# Designing a minibinder against an archaeal rRNA methyltransferase

The target was ribosomal RNA small subunit methyltransferase A from Nitrososphaeria, possibly just one domain of it.

Target sequence: MKNKTNLGQNFLVDEGIVKKIIKLSQIGKNDVVYEVGTGTGTLTKELCNIAKFVYSFELDSKLFEQSNKQLKFDNLKLFNLDGLNEKLNLEFDVFFSSLPYYESRRAMSWLCKKHFKRGIVLLQKDFVEKLVSKPGEKNYRAISVLTQYRFSINMLLKVSPSSFFPKPRVESLLVELLPKNSPLSQQIVNDIQFLYSFRKKTVSFVLNYFNKHYTCSFFEPELSAIASTRIAELNPIQLLWLNDTLKTNSFAKEKE

Starting binder, 64 residues: MTEKERKIQALLERFEKMVDDLEEIFDEDDDDDGDDDDDAEDFREALAYLADWFMIKLDRLLRQ

Computed backbone of the complex, before any changes:
């Protein structure tokens, strides 16, 4: 049977797993749900039965048309749009998605900037390993920093590849994201990505780069304590603090 | 040359120097074979960051 999506998606077809996901989501009648990836509408239907309202986004026009004909709920609004569009400004309580690997980094970066109560996201195992990776580990990347700073990350359920059609190569994990800090600005996301591009360099190297190019001087005792530490070895709090320190010293001089 | 034009020229020279140094940093890192796709993405993200910084600074100068 040919997969009709242009995006190479894997659709959750195991009804037992669908119901377990919905139960673990703890979504209730006061929740507005933001679902990215309507797909075949299997999860969307269940969400509509339990939530206050559901916004659901499907980029594939064929899947959208099929779901739009099949899903008739007074509390549902379907969009044939990219749900991770930066210009969308809908308010919601719960983010809900089954994300392919190639969209997961963009989705997590987007979520770090949004105000909401809880995320319930089905992610491939390899990507989750990046998200929960510790400072200094190979998988520890800018998205690890941003996500661990912005959220508490809880693993709720392992989902076998056999629960999908077509069958993906690796198992998936249902992950809960609980916000623990205010949404990050786009500027902070960009700043952290820039700093992390120096992941193999020490803090002192980065300080010299900023001093050379931004006409800055750094004279804080905390900087001495981490000067010989590599960027990739800093925990999320340390890296965001470093960014704030660099930003304050370099941009303050340039704004004069 | 006006003061505005002088400031724009200085900004351009500064931007070019930042990019040249960035290229050297990532050329030195090419010896590590295990992260080639990630290194290329890191460079593109760093360059995009500098370009955005430059465009913001340039726009501010042009509006003065």
């Amino acid at each position: 049977m040919k997969n009709k999506t242009n995006l190479g998606q894997n659709f959750l077809v195991d009804e037992g797993i669908v119901k377990k996901i919905i139960k673990l989501s703890q979504i209730g009648k006061n929740d507005v749900v933001y679902e990215v990836g309507t797909g075949t509408g299997t999860l969307t239907k269940e969400l509509c039965n339990i939530a206050k309202f559901v916004y659901s986004f499907e980029l594939d026009s064929k899947l959208f048309e099929q779901s739009n004909k099949q899903l008739k709920f007074d509390n549902l609004k379907l969009f044939n749009l990219d749900g991770l569009n930066e210009k969308l400004n809908l308010e919601f309580d719960v983010f809900f998605s089954s994300l392919p690997y190639y969209e997961s980094r963009r989705a997590m970066s987007w979520l770090c900037k949004k105000h909401f109560k809880r995320g319930i996201v089905l992610l491939q195992k390899d990507f989750v390993e990046k998200l929960v990776s510790k400072p200094g580990e190979k998988n520890y990347r800018a998205i690890s920093v941003l996500t661990q700073y912005r959220f508490s990350i809880n693993m709720l359920l392992k989902v076998s590849p056999s629960s999908f059609f077509p069958k993906p190569r690796v198992e998936s994990l249902l992950v809960e994201l609980l916000p623990k800090n205010s949404p990050l600005s786009q500027q902070i996301v960009n700043d952290i990505q820039f700093l992390y591009s120096f992941r193999k360099k020490t803090v002192s190297f980065v300080l010299n780069y900023f001093n050379k190019h931004y006409t800055c001087s750094f004279f804080e005792p905390e900087l001495s304590a981490i000067a010989s530490t590599r960027i990739a070895e800093l925990n999320p709090i340390q890296l965001l603090w470093l960014n704030d320190t660099l930003k304050t010293n370099s941009f303050a001089k340039e704004k004069e | 040359m006006t003061e505005k034009e002088r400031k724009i020229q200085a900004l351009l020279e500064r931007f070019e120097k930042m990019v040249d140094d960035l290229e050297e940093i990532f050329d030195e890192d090419d010896d590590d074979d295990g992260d080639d796709d990630d290194d290329a993405e890191d460079f593109r993200e760093a360059l995009a960051y500098l370009a955005d910084w430059f465009m913001i600074k340039l726009d501010r100068l042009l509006r003065q």

The site was a largely helical surface where target F194, F198, F205 and Y209 lay among basic residues such as R105, R199 and K200. The binder presented two helices joined by an acidic loop. Below, residues numbered above 100 are the target's, and substitutions are always the binder's. All structures and outcomes were computed predictions, with no affinity measured.

## Round 1

The substitutions were D to F at position 21 and D to Y at 29. In the first helix, D21 had bonded to target K212 and H213, while D29 touched K200 and paired with K201.

Next to the starting design, the variant was predicted to bind far better, and it became the working design. F21 lay against F205 and Y209. Y29 rested on R199 and K200 and hydrogen-bonded to the backbone of S197 and R199. The rings probably buried more surface than the aspartates, though neither was tested alone.

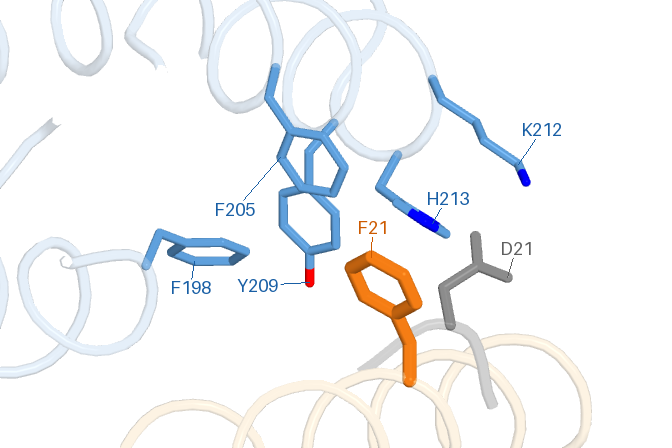
D to F at 21 near target F205 and Y209, with the old side chain gray, the new one orange and target residues blue. Only one of the repeated predictions is pictured each time, with dashes for its possible hydrogen bonds; the text follows the consensus of the predictions, so the two can differ.

## Round 2

Next came L to V at position 22, F to Y at 26 and D to Q at 33. L22 had grazed target F194 and S197, F26 rested on S197, and loop residue D33 brushed K138.

The complex was predicted to form about as readily, so the working design stayed. V22 contacted F194, Y26 added a hydrogen bond to S197, and Q33 had no lasting partner. The extra contacts brought no net gain.

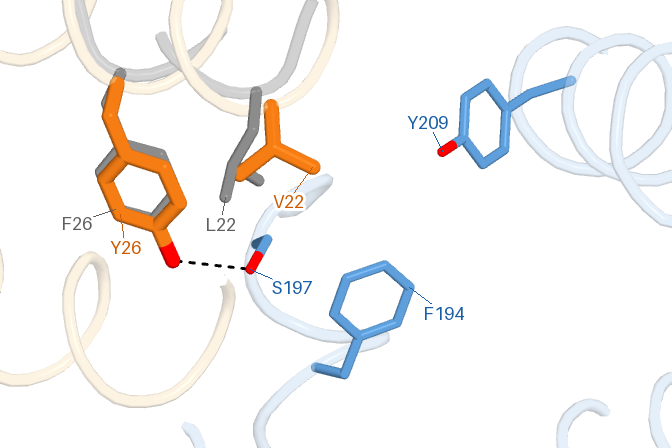
L to V at 22 and F to Y at 26, with target F194 and S197.

## Round 3

This round tried D to E at position 33, E to F at 41 and Y to N at 49. D33 had skimmed target K138. In the second helix, E41 touched R105, while Y49 covered N190, D191 and F194 and hydrogen-bonded to D191.

The predicted effect on binding was strongly unfavorable, and no reliable pose emerged. Losing the broad tyrosine contact was a plausible cause, but it was not isolated.

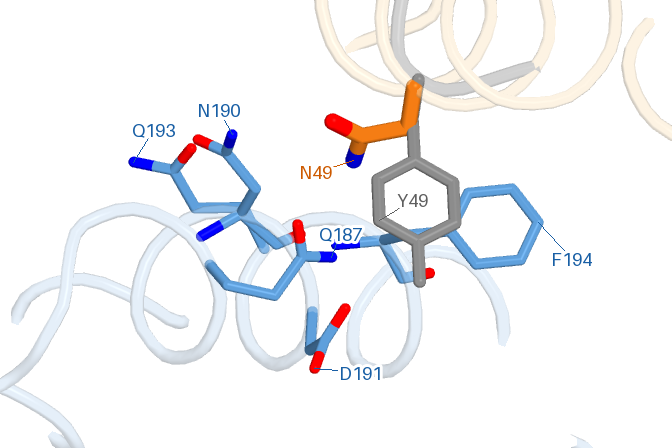
Y to N at 49, overlaid on the earlier pose, with target N190, D191 and F194.

## Round 4

The substitutions were D to Q at position 39 and D to E at 42. D39 had formed salt bridges with target R141 and R199, and D42 with R105 and R141.

Against the working design, the pair was predicted to leave binding essentially unchanged, and it was not kept. Q39 hydrogen-bonded to R199 and E42 retained the R141 bridge, suggesting that this polar patch did not need every charge pair.

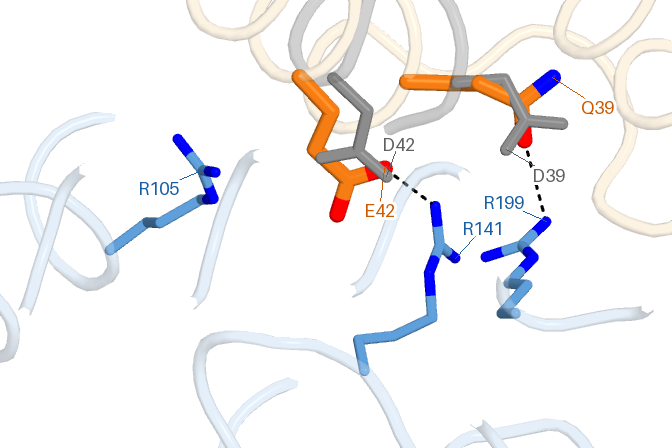
D to E at 42 and D to Q at 39, with target R105, R141 and R199.

## Round 5

Here the changes were Y to Q at position 29 and D to W at 38. Y29 had held the target's S197 to K200 stretch, and D38 paired with K130.

The variant was predicted to bind far worse and could not be placed with confidence. Either losing the ring or putting bulky, uncharged tryptophan among basic residues could have been responsible.

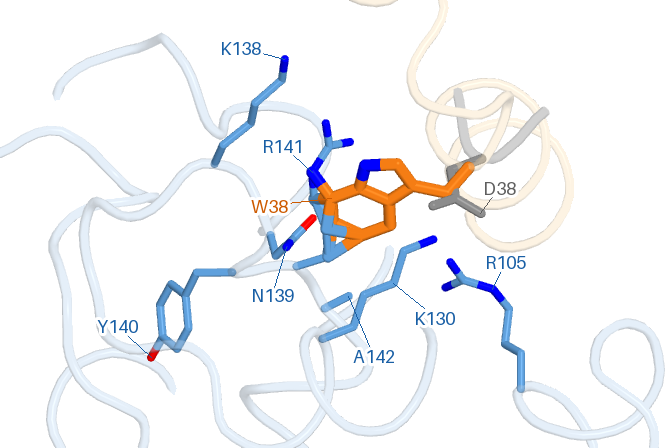
D to W at 38, with target R105, K130 and R141.

## Round 6

This round combined F to Y at position 21, E to L at 28 and D to T at 38. F21 had lain against target F205 and Y209, E28 paired with K201, and D38 with K130.

The complex was expected to form far less readily, and its arrangement was uncertain. Removing two salt-bridging acids may have mattered, as may adding a hydroxyl beside the aromatic patch.

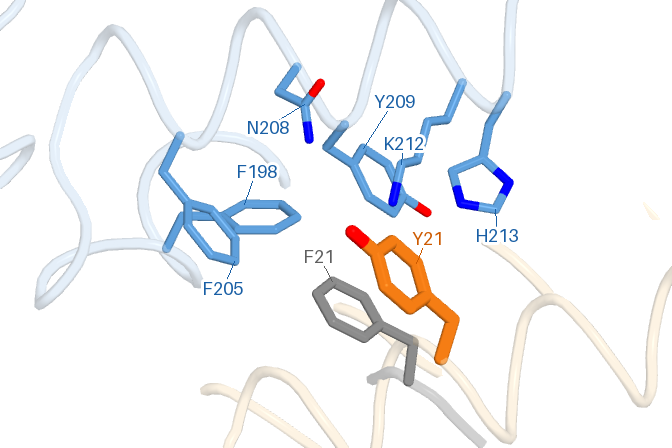
F to Y at 21, with target F198, F205 and Y209.

## Round 7

The substitutions were D to N at position 38, which had paired with target K130, and A to L at 46, which had sat against F194.

The computed effect on binding was strongly unfavorable, with no dependable pose. Asparagine kept aspartate's size but dropped its charge, while leucine may have crowded F194.

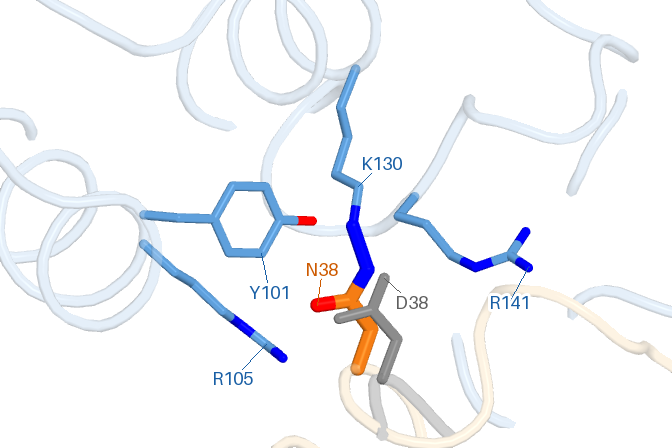
D to N at 38, with target R105, K130 and R141.

## Round 8

Next were F to I at position 21, F to T at 26 and D to W at 32. F21 had contacted target F205 and Y209, F26 touched S197, and loop residue D32 paired with K200.

Together they were predicted to make a far poorer binder, with no convincing placement. Two rings and a salt bridge went at once, so the cause remained unresolved.

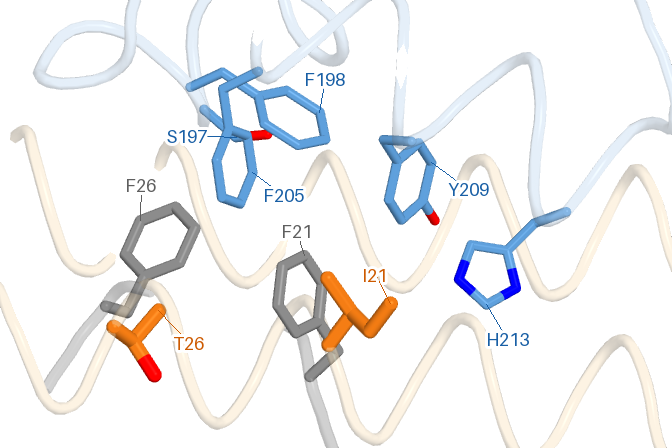
F to I at 21 and F to T at 26, with target S197, F205 and Y209.

## Round 9

The changes were Y to E at position 29 and K to N at 57. Y29 had bonded to the backbone of target S197 and R199, and K57 paired with E254.

Next to the working design, the variant was predicted to bind far worse. E29 formed a salt bridge with R199 and touched K200 but lacked the backbone bonds, while N57 found no steady partner. The new charge pair apparently could not cover those losses.

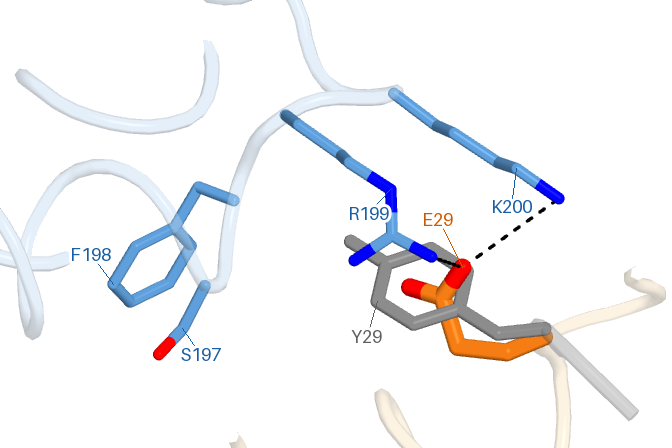
Y to E at 29, with target S197, R199 and K200.

## Round 10

This round tried I to K at position 25 and A to K at 46. I25 had nestled among target F198, K201 and F205, and A46 against F194.

The complex was predicted to form far less readily, and no trustworthy pose was found. Burying lysines against aromatic rings on an already basic surface was probably costly.

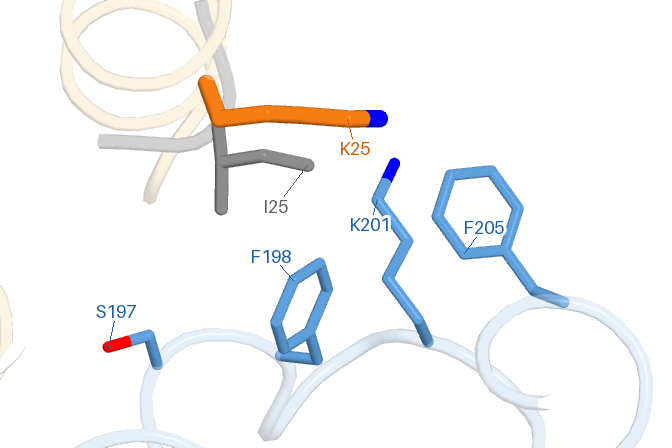
I to K at 25, overlaid on the earlier pose, with target F198, K201 and F205.

## Round 11

The substitutions were Y to S at position 29, E to L at 45 and W to I at 53. Y29 had gripped target S197, R199 and K200, E45 paired with R105, and W53 touched Y214.

The predicted effect on binding was unfavorable. S29 scarcely reached R199 and K200, L45 met Q193, and I53 still touched Y214. Serine's short reach seemed the likeliest problem.

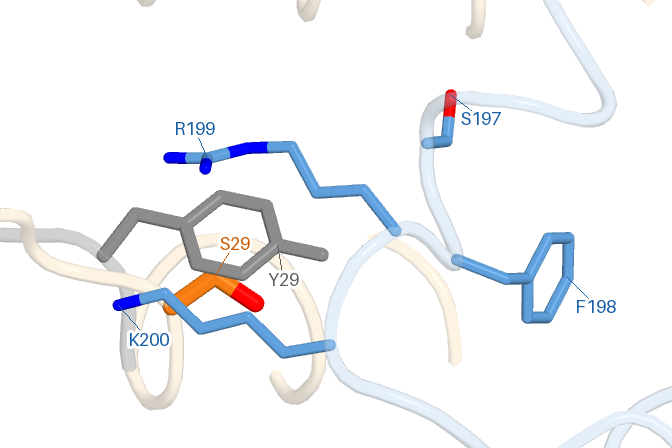
Y to S at 29, with target S197, R199 and K200.

## Round 12

Here the changes were L to E at position 22, D to Y at 38 and Y to T at 49. L22 had grazed target F194 and S197, D38 paired with K130, and Y49 spanned N190, D191 and F194.

The set was predicted to leave a far poorer binder, without a credible pose. A new charge near F194, the lost acid and the lost ring were all possible causes.

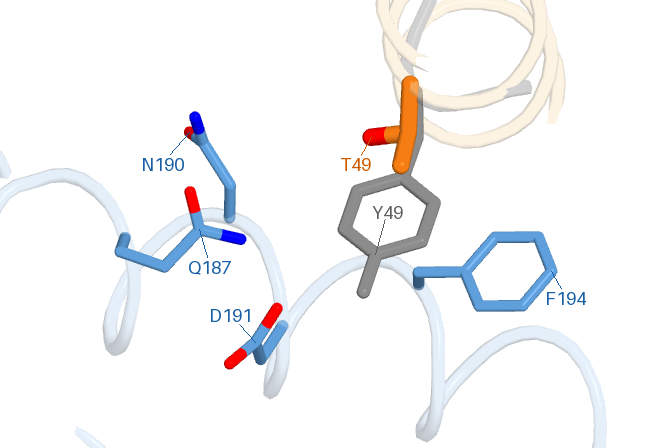
Y to T at 49, overlaid on the earlier pose, with target N190, D191 and F194.

## Round 13

This round combined Q to A at position 9, M to Q at 18 and F to E at 21. Q9 had no regular target contact, M18 touched H213 and Y214, and F21 lay on F205 and Y209.

The variant was predicted to bind about as well as the working design, which stayed. A9 remained out of contact, Q18 hydrogen-bonded to Y209 and Y214, and E21 bonded to K212 and H213. Polar contacts apparently could stand in for the ring here.

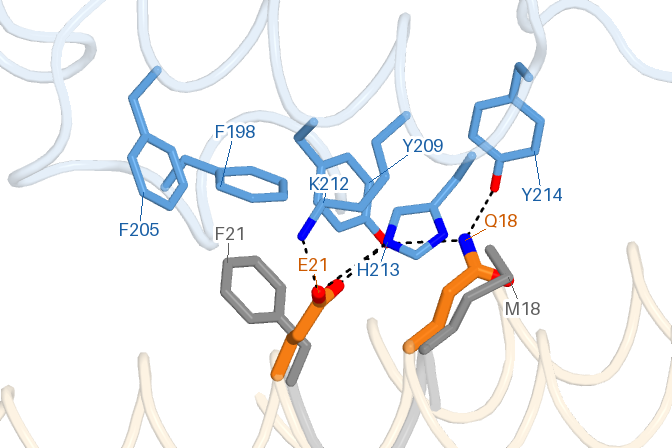
F to E at 21 and M to Q at 18, with target Y209, K212, H213 and Y214.

## Round 14

Next came R to M at position 14, D to P at 42 and L to N at 50. R14 had bonded to the backbone of target H213, D42 paired with R105 and R141, and L50 touched F194.

The complex was expected to form far less readily, and the binder's position was unresolved. Proline may have disrupted the second helix, and asparagine was probably a poor partner for F194.

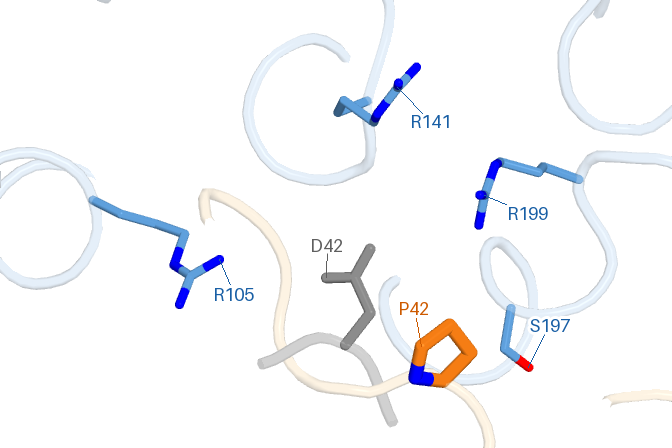
D to P at 42, with target R105 and R141.

## Round 15

The substitutions were R to T at position 14, F to Y at 21 and K to Y at 57. R14 had bonded to target H213's backbone, F21 contacted F205 and Y209, and K57 paired with E254.

The computed effect on binding was strongly unfavorable. T14 only brushed H213, Y21 kept the same aromatic partners, and Y57 touched K255 and bonded to its backbone. The lost R14 and K57 interactions may have contributed, but the contacts did not clearly explain so large a drop.

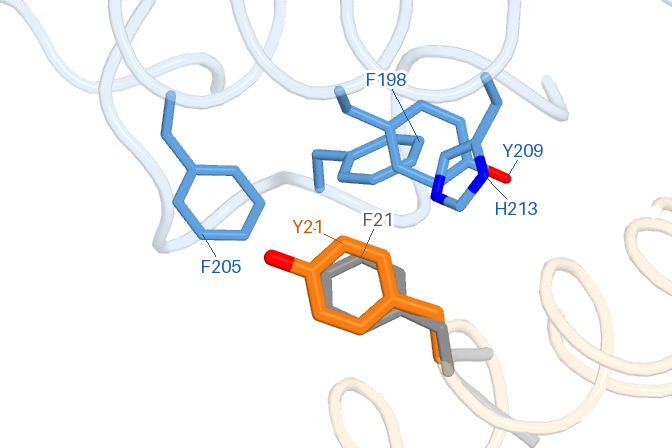
F to Y at 21, with target F205, Y209 and H213.

## Round 16

This round tried F to V at position 21, E to Y at 41 and E to L at 45. F21 had rested on target F205 and Y209, E41 touched R105, and E45 formed a salt bridge with it.

The set was predicted to make a better binder, and it became the working design. V21 kept both aromatic partners, Y41 hardly touched R105, and L45 lay against Q193. The pose shifted, bringing binder M18 against Y209 and L22 against F194. The smaller valine may have let the helix settle, though no substitution could be credited alone.

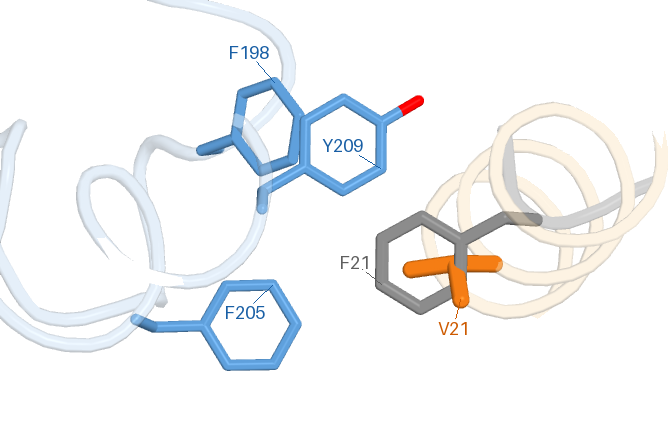
F to V at 21, with target F198, F205 and Y209.

## Round 17

The changes were L to I at position 22, I to L at 25 and R to K at 60. L22 had contacted target F194, I25 touched F198, K201 and F205, and R60 had no steady partner.

The variant was predicted to bind about equally well and was not kept. I22 added F198, L25 lost F205, and K60 stayed out of contact. These conservative swaps seemed merely to redistribute the packing.

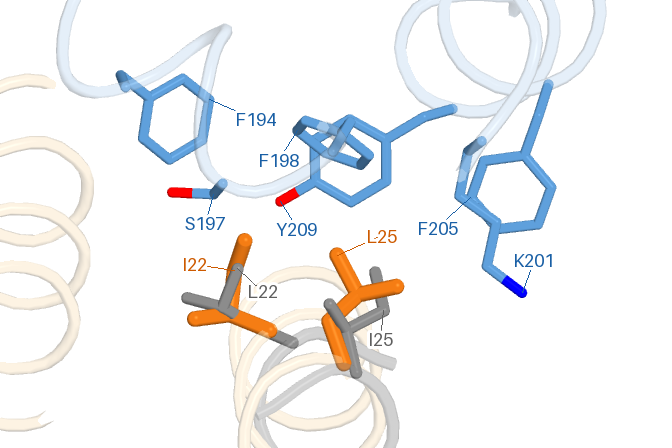
I to L at 25 and L to I at 22, with target F194, F198, K201 and F205.

## What this target wants from a binder

The best design came from round 16, carrying V21, Y29, Y41 and L45. It was predicted to bind far better than the start, with a confidently modelled interface.

Final sequence: MTEKERKIQALLERFEKMVDVLEEIFDEYDDDDGDDDDDAYDFRLALAYLADWFMIKLDRLLRQ

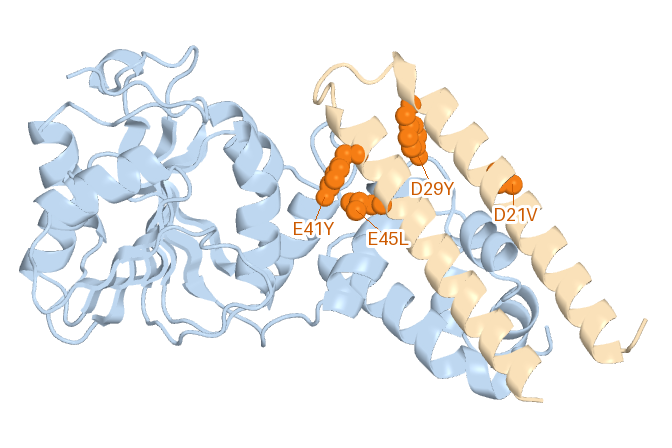
The final complex, with the target pale blue, the binder pale orange and side chains that differ from the start as orange spheres.

Substitutions always came in groups, so the lessons for single positions were inferences. The predictions favored nonpolar side chains at binder positions 18, 21, 22, 25, 46 and 50, covering target F194, F198, F205 and Y209. Position 21 was context-dependent: valine served in the best design, phenylalanine and glutamate were workable, and tyrosine and isoleucine appeared only in much poorer variants.

They also favored tyrosine at 29, reaching the target backbone at S197 and R199, and at 49, covering N190, D191 and F194. Every variant that replaced either tyrosine was predicted to bind worse. Around this core, acids at 28, 32, 38, 39 and 42 matched the target's basic residues. Positions 39 and 42 tolerated mild changes, whereas all four variants lacking D38 lost a reliable pose.

The changes the predictions disfavored were removing those tyrosines or D38, enlarging A46, putting charged or polar groups at 22, 25 or 50, and placing proline in the second helix.